Designing a nanobody against RsoA

The starting design is a nanobody whose three binding loops, CDR1 to CDR3, lie against a largely helical surface of RsoA, a Sigma-O factor regulatory protein from Bacillaceae. All structures and binding effects here come from a model and are not experimental results.

The target sequence is: MCDCLRKEKKFNEVVNDFEPKIKKVLINTPFQEREDLEQELKMKIYQKIETLDEIEAPGFVEFLHELT

The starting nanobody is: QVQLVESGGGLAKPGGSLRLSCVATGTISSLNFFGWYRQAPGKDRELVAEIYSPSLTIYADSVKGRFTISRDDAKNAVYLQMSDLKSEDTAVYYCNIGELAVRRGRVDGDAYWGQGTRVTVSS

Predicted structure:
């Protein structure tokens, strides 16, 4: 299994674990905005997963600070 | 606001075990991630373990096979089971939670730290 395929499989497992939590975060979001915000949430999780194998990758807390 | 309280630190002998606990209170997004960091005297704070989901946990190389991170969603708690302790594990251990939420129509991220619990491993 190549690294790119392995990371995609792990991403899908993590997103599936978080799906109920993602829906709860969006419960008060207007219908028209939900799809875009859901994709943004998934992208931020994916970005962090992509950094997990880097020798100097920041922890999630440091990652969040860099995004702000 | 989220507040974190660590416990379970103390003195251990080499080869011994300790279990650290951290409880988060306050308003917490359902989409959150716990981690454990540590800081030894005169050194930078380093990641020890992070739990993203039951399918994804990460560990620093120095603790793999000896430490296990877990969480209890009902209690908003995270744990670090430390086994086969070594003198190099001596540090202040910090609990951390990162969260993602939607605020004012935007994805927003925040992070919170505990005050730390001291672990000393000495022969």
């Amino acid at each position: 299994m190549c690294d790119c395929l392995r990371k995609e499989k792990k991403f899908n497992e993590v997103v599936n674990d978080f799906e109920p939590k993602i829906k709860k975060v969006l419960i008060n979001t207007p219908f028209q905005e939900r799809e875009d915000l859901e994709q943004e949430l998934k992208m931020k999780i994916y970005q962090k997963i992509e950094t997990l194998d880097e020798i100097e990758a920041p922890g999630f807390v440091e990652f969040l600070h860099e995004l702000t | 606001q989220v507040q974190l309280v660590e416990s379970g630190g103390g003195l251990a002998k080499p080869g011994g075990s300790l279990r650290l606990s951290c409880v988060a209170t306050g308003t917490i997004s359902s989409l959150n991630f716990f981690g454990w960091y540590r800081q030894a005297p005169g050194k930078d704070r380093e990641l020890v373990a992070e739990i993203y989901s039951p399918s994804l946990t990460i560990y620093a190389d120095s603790v793999k096979g000896r430490f296990t991170i877990s969480r209890d969603d009902a209690k908003n708690a995270v744990y670090l089971q430390m086994s086969d302790l070594k003198s190099e594990d001596t540090a202040v251990y910090y609990c951390n939670i990162g969260e993602l939420a939607v605020r004012r129509g935007r994805v927003d991220g925040d992070a919170y730290w505990g005050q730390g619990t001291r672990v000393t491993v000495s022969s």

Numbering runs sequentially along each chain, without an antibody scheme. Binder residues are given as positions, while labels such as F18 always mean the target. CDR1 sits by F18, K21 and I22, CDR2 stretches from K10 and D17 across to L52, and CDR3 covers L41 and K44. This design is the first running best.

What happens with S to L at position 30? This CDR1 serine hydrogen-bonds to the backbone of K21 and rests on K24. Predicted affinity is essentially unchanged, so the serine stays. Leucine lies against K21 and K24, perhaps making up in packing for the lost bond.

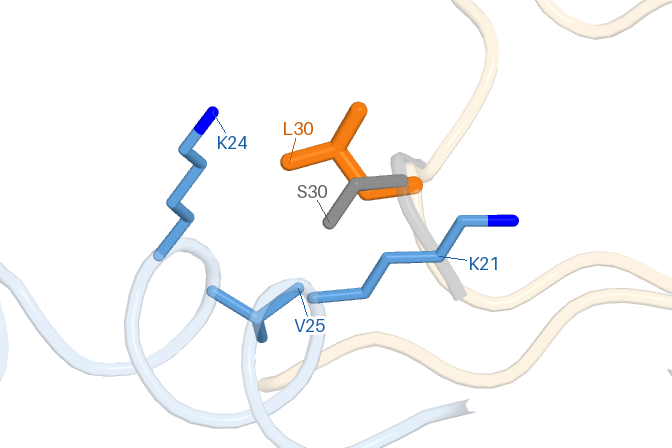
S to L at position 30 beside K21, K24 and V25, with the old side chain gray, the new one orange and target residues blue. Here and below, any dashes link polar atoms that lie close in one sampled model; some don't hold up in repeat predictions, and the text doesn't count them.

How about Y to I at position 52, where a CDR2 tyrosine leans on K48 and L52? Predicted affinity rises, and this mutant becomes the running best. Isoleucine keeps both contacts and adds F18, suggesting that a compact, branched side chain fits this mostly nonpolar spot better.

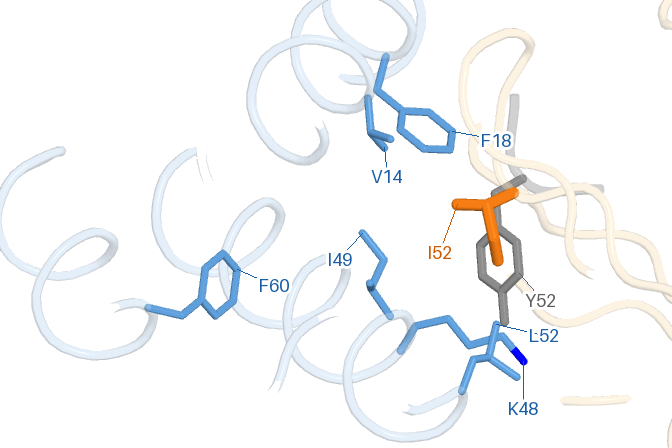
Y to I at position 52, with V14, F18, K48, I49 and L52.

What comes of S to D at position 30, I to M at position 52 and L to R at position 100? The old residues touch K21, the F18/K48/L52 patch and K44, respectively. The mutant is far less likely to bind, by the model, and is dropped. No reliable pose emerges. Arginine beside the positive K44 is one suspect, but the three mutations cannot be separated.

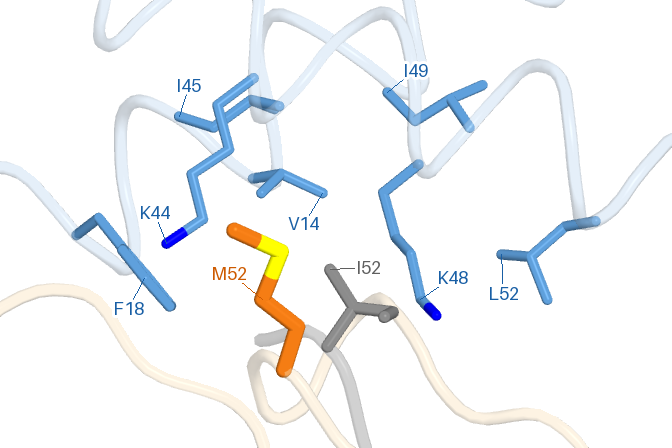
I to M at position 52, with F18, K48, L52 and their neighbors.

Suppose we combine P to R at position 54 with L to S at position 100? The proline rests on D17 and the leucine on K44. Predicted affinity falls sharply, and the pair is discarded. The model cannot place this binder with confidence. Serine would offer K44 much less nonpolar surface, though either mutation could be responsible.

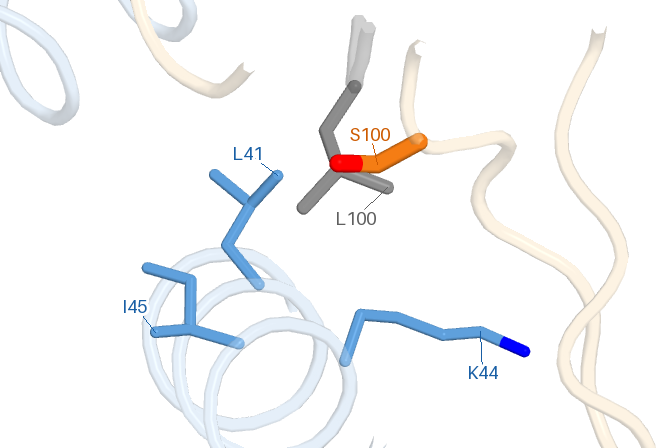
L to S at position 100, laid onto the earlier pose beside L41, K44 and I45.

What about L to I at position 31, F to M at position 34 and G to D at position 98? The leucine sits among F18, I22, V25 and I45, while the other two have no lasting target contact. This mutant is superior by the score and becomes the running best. Isoleucine trades I45 for K21 and L41, aspartate forms a salt bridge with K48, and methionine stays out of contact. Position 52 loses F18. No single mutation can claim the gain.

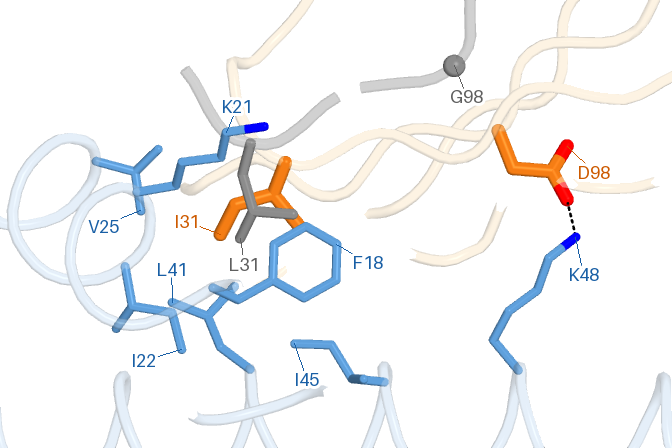
L to I at position 31 and G to D at position 98, with F18, I22, V25, L41 and K48.

How does the design respond to I to V at position 31 with T to I at position 57? The isoleucine touches F18, K21, I22, V25 and L41, and the threonine has no steady partner. Predicted affinity increases, giving a new running best. Valine keeps everything but L41, and position 57 remains off the interface. Position 30 regains its hydrogen bond to K21, and position 56 touches K10 again. The loops may settle better, through either mutation.

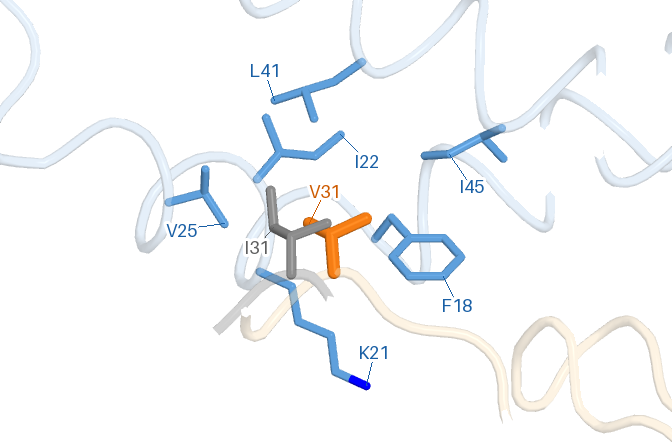
I to V at position 31, with F18, K21, I22, V25 and L41.

Now take D to N at position 98: what happens when the partner of K48 loses its charge? Predicted affinity holds about level, and aspartate is retained. Asparagine makes no stable contact, so the salt bridge appears to add little.

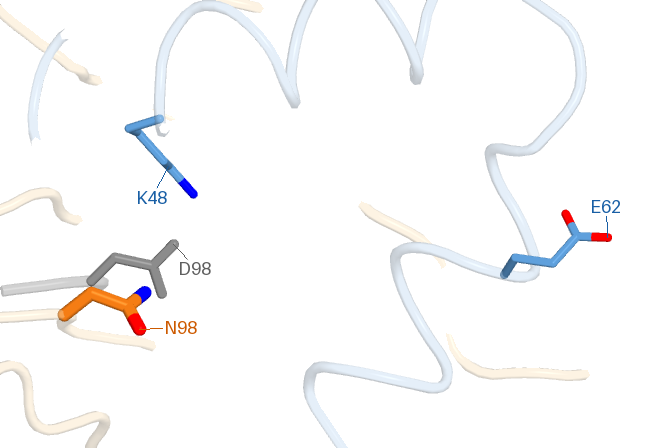
D to N at position 98, near K48 and E62.

What follows from S to E at position 55 and L to V at position 56? The serine touches E13 and hydrogen-bonds to D17, while its backbone bonds to K10 and D17. The leucine contacts K10, V14 and I49. The mutant is far inferior by the score and is set aside. Glutamate loses those bonds and puts a negative charge near D17, and valine falls short of I49. Both could plausibly hurt.

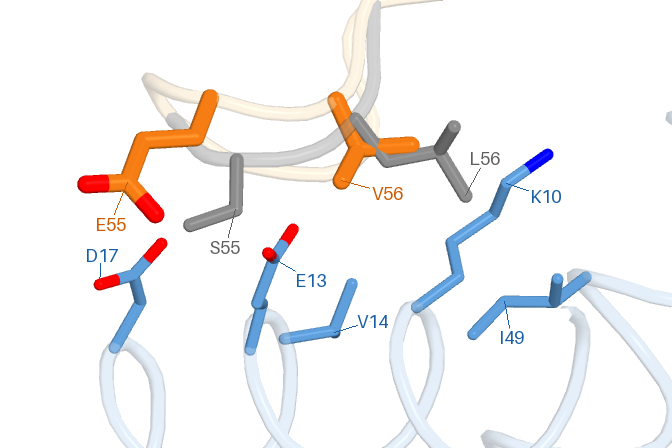
S to E at position 55 and L to V at position 56, with K10, E13, V14, D17 and I49.

And S to G at position 55 alone, at that same serine bonded to K10 and D17? Predicted affinity decreases, so serine stays. Glycine only grazes those residues. It has no hydroxyl for D17, and its flexibility may loosen the backbone bonds too.

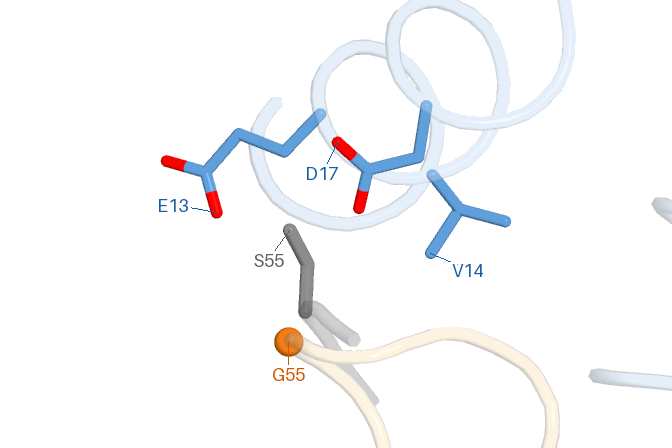
S to G at position 55, beside E13, V14 and D17.

What do E to L at position 50, I to A at position 52 and I to V at position 58 do together? All three old residues touch L52. The glutamate also pairs with K48, and position 52 leans on that lysine. By the model, the mutant is less likely to bind, and it is not kept. Leucine holds L52 without the salt bridge, alanine touches only F18, and valine hardly reaches L52. Thinner coverage of K48 and L52 is a likely cause.

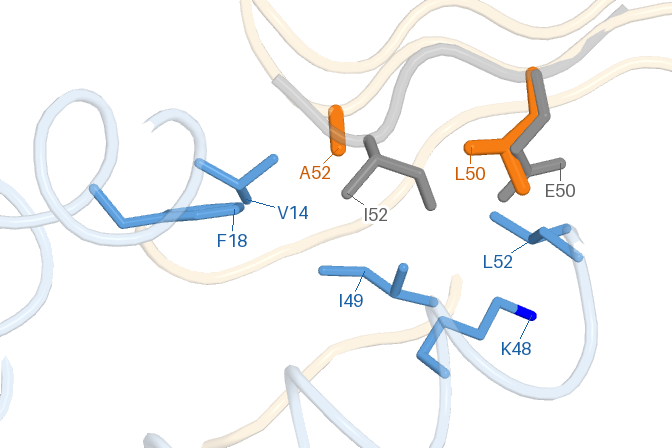
I to A at position 52 and E to L at position 50, with F18, K48 and L52.

Consider F to T at position 33, where the ring spans F18, I45 and K48: which way does it go? Predicted affinity falls, and phenylalanine remains. Threonine keeps only K48, and is probably too small to bridge the two hydrophobic residues.

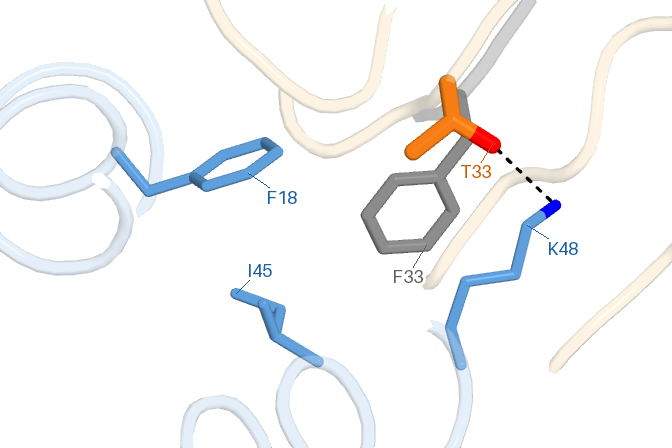
F to T at position 33, with F18, I45 and K48.

What does P to R at position 54, the proline resting on D17, do by itself? Predicted affinity scarcely moves, and the running best stands. Arginine keeps the contact and adds a salt bridge to D17, to no evident benefit. This points toward position 100 in the earlier pairing, although the surrounding design has since changed.

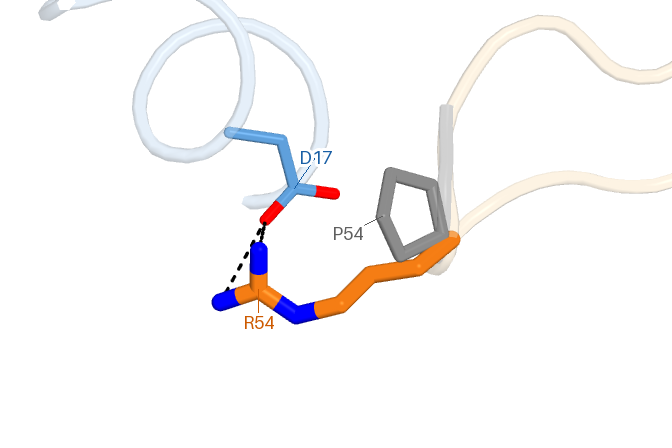
P to R at position 54, beside D17.

How do N to A at position 32 and G to E at position 109 fare? The asparagine brushes F18, and the glycine has no steady contact. The mutant is inferior by the score and is dropped. Alanine still brushes F18 and glutamate forms a salt bridge with K44, but positions 30 and 31 both lose K21. That loss may outweigh the new charge pair.

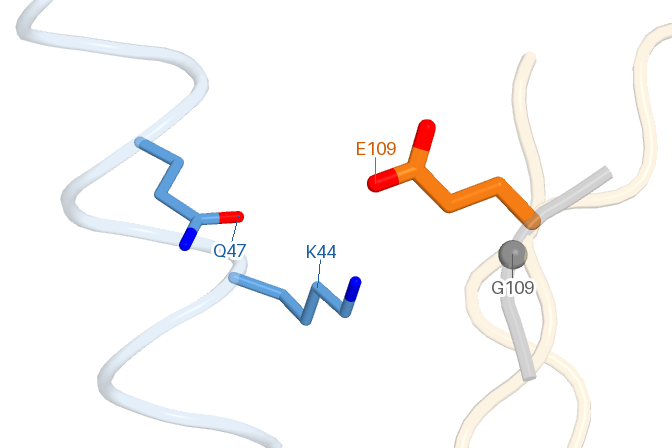
G to E at position 109, with K44 and Q47.

What if we make F to E at position 33, I to F at position 52 and A to Y at position 111? The phenylalanine covers F18, I45 and K48, the isoleucine meets K48 and L52, and the alanine has no regular partner. Predicted affinity drops steeply, and the mutant is rejected. There is no trustworthy pose to inspect. A charge against F18 and I45 could be costly, as could crowding by the new rings.

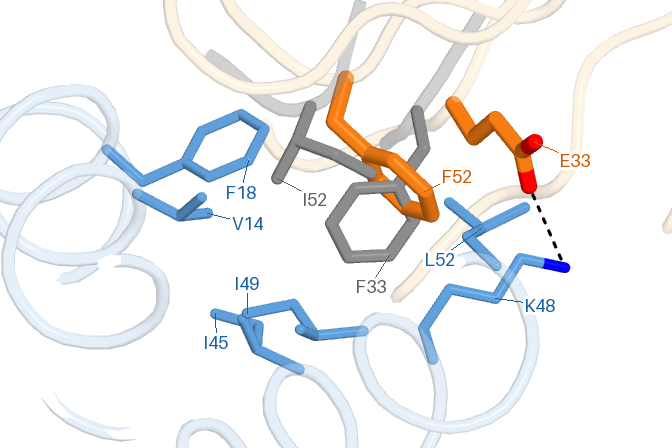
I to F at position 52 and F to E at position 33, with F18, I45, K48 and L52.

Where do S to K at position 29, S to T at position 53 and S to T at position 55 lead? The first serine grazes V25. The second hydrogen-bonds to D17 and touches F18, and the third bonds to K10 and D17 beside E13. The model rates this mutant much less likely to bind, so the serines stay. Both threonines still bond to D17, but position 55 loses its backbone bonds and E13. Lysine just brushes K21, which positions 30 and 31 release. Keeping the hydroxyls is apparently not enough in this combination.

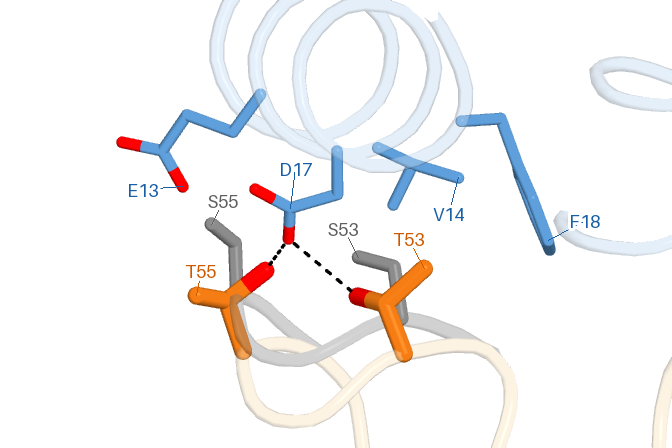
S to T at positions 53 and 55, with E13, V14, D17 and F18.

What of S to A at position 53 with P to L at position 54? Both old residues lie on D17, the serine also bonding to it and touching F18. Predicted affinity decreases greatly, and neither mutation is kept. The pose shifts, with alanine on V14 and D17 and leucine hardly meeting D17. Since position 54 tolerates arginine, the missing hydroxyl is the likelier cause, though it is not isolated.

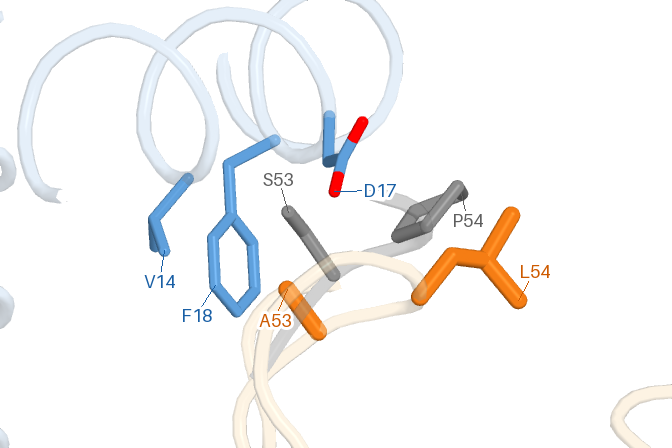
S to A at position 53 and P to L at position 54, with V14, D17 and F18.

How would S to Y at position 30 and L to I at position 56 compare? The serine bonds to the K21 backbone, and the leucine reaches K10, V14 and I49. The result is much inferior by the score and is discarded. Tyrosine spreads over K21, K24 and V25 without that bond. Isoleucine keeps only V14, and position 55 loses its bond to K10. As with valine, branching close to the backbone may suit position 56 poorly, but neither substitution is tested alone.

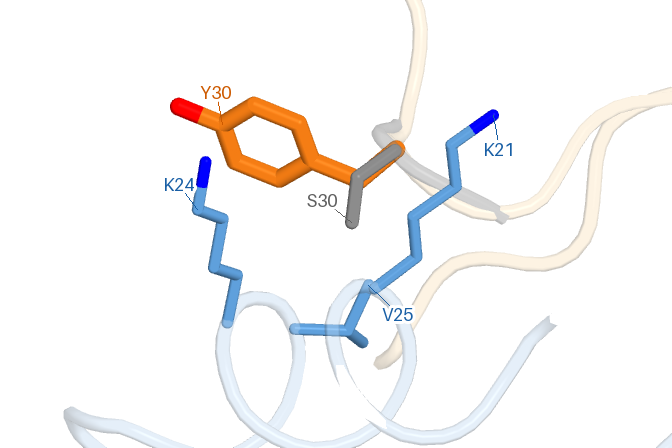
S to Y at position 30, with K21, K24 and V25.

What about D to L at position 98, putting a hydrocarbon in place of the salt bridge to K48? Predicted affinity is about the same, and aspartate stays. Leucine makes only glancing contact with K48, again suggesting a permissive position.

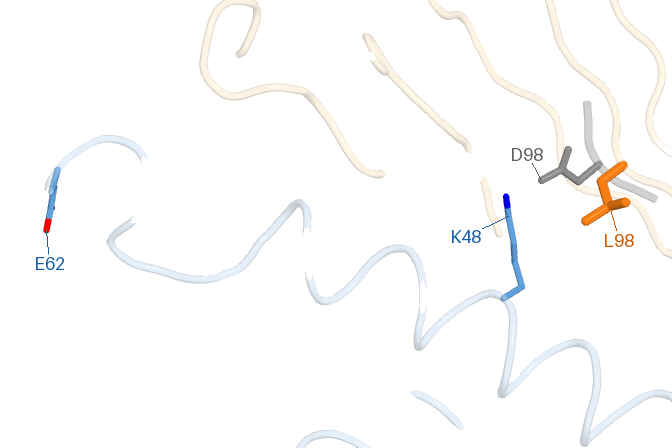
D to L at position 98, near K48 and E62.

And what does S to Y at position 53 do, where serine bonds to D17 and nestles against F18? Predicted affinity falls a long way, and the running best is unchanged. The model finds no convincing pose, probably because the ring cannot fit where serine does.

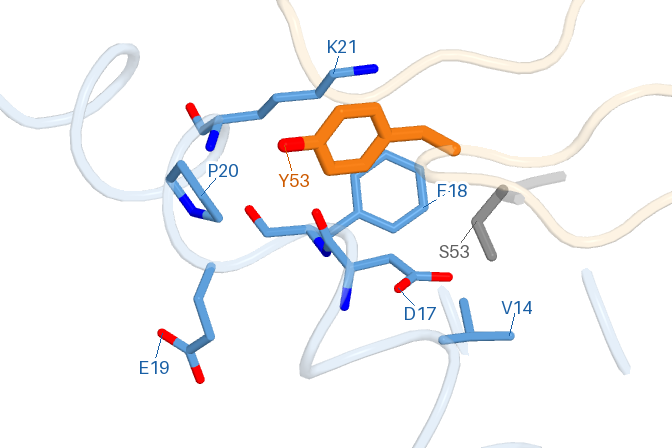
S to Y at position 53, laid onto the earlier pose with V14, D17, F18 and K21.

The best design overall carries Y to I at position 52, L to V at position 31, F to M at position 34, T to I at position 57 and G to D at position 98. By the model, it is far more likely to bind than the start, and its interface is confidently predicted.

Its sequence is: QVQLVESGGGLAKPGGSLRLSCVATGTISSVNFMGWYRQAPGKDRELVAEIISPSLIIYADSVKGRFTISRDDAKNAVYLQMSDLKSEDTAVYYCNIDELAVRRGRVDGDAYWGQGTRVTVSS

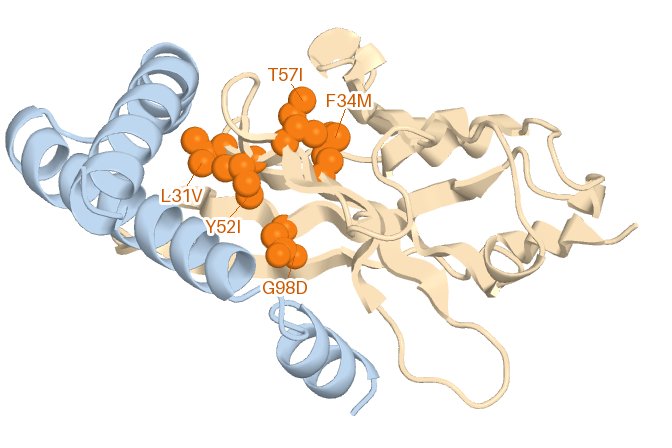
The final complex, with the target pale blue, the binder pale orange and side chains that differ from the start as orange spheres.

The predictions favor small hydrogen-bonding serines at positions 53 and 55, facing the target's D17, and close nonpolar packing around them. That means phenylalanine at position 33 across F18 and I45, and isoleucine at position 52 against K48 and L52. With evidence only from combined mutations, they also favor valine at position 31 by F18, I22 and V25, leucine at position 56 by V14 and I49, and leucine at position 100 on L41 and K44.

Positions 54 and 98 look tolerant, and salt bridges there bring no clear predicted gain. The model argues against bulk at position 53, glycine at position 55 and a small polar residue at position 33. More tentatively, it disfavors negative charge beside D17, thinner coverage of L52 and changes that pull CDR1 away from K21.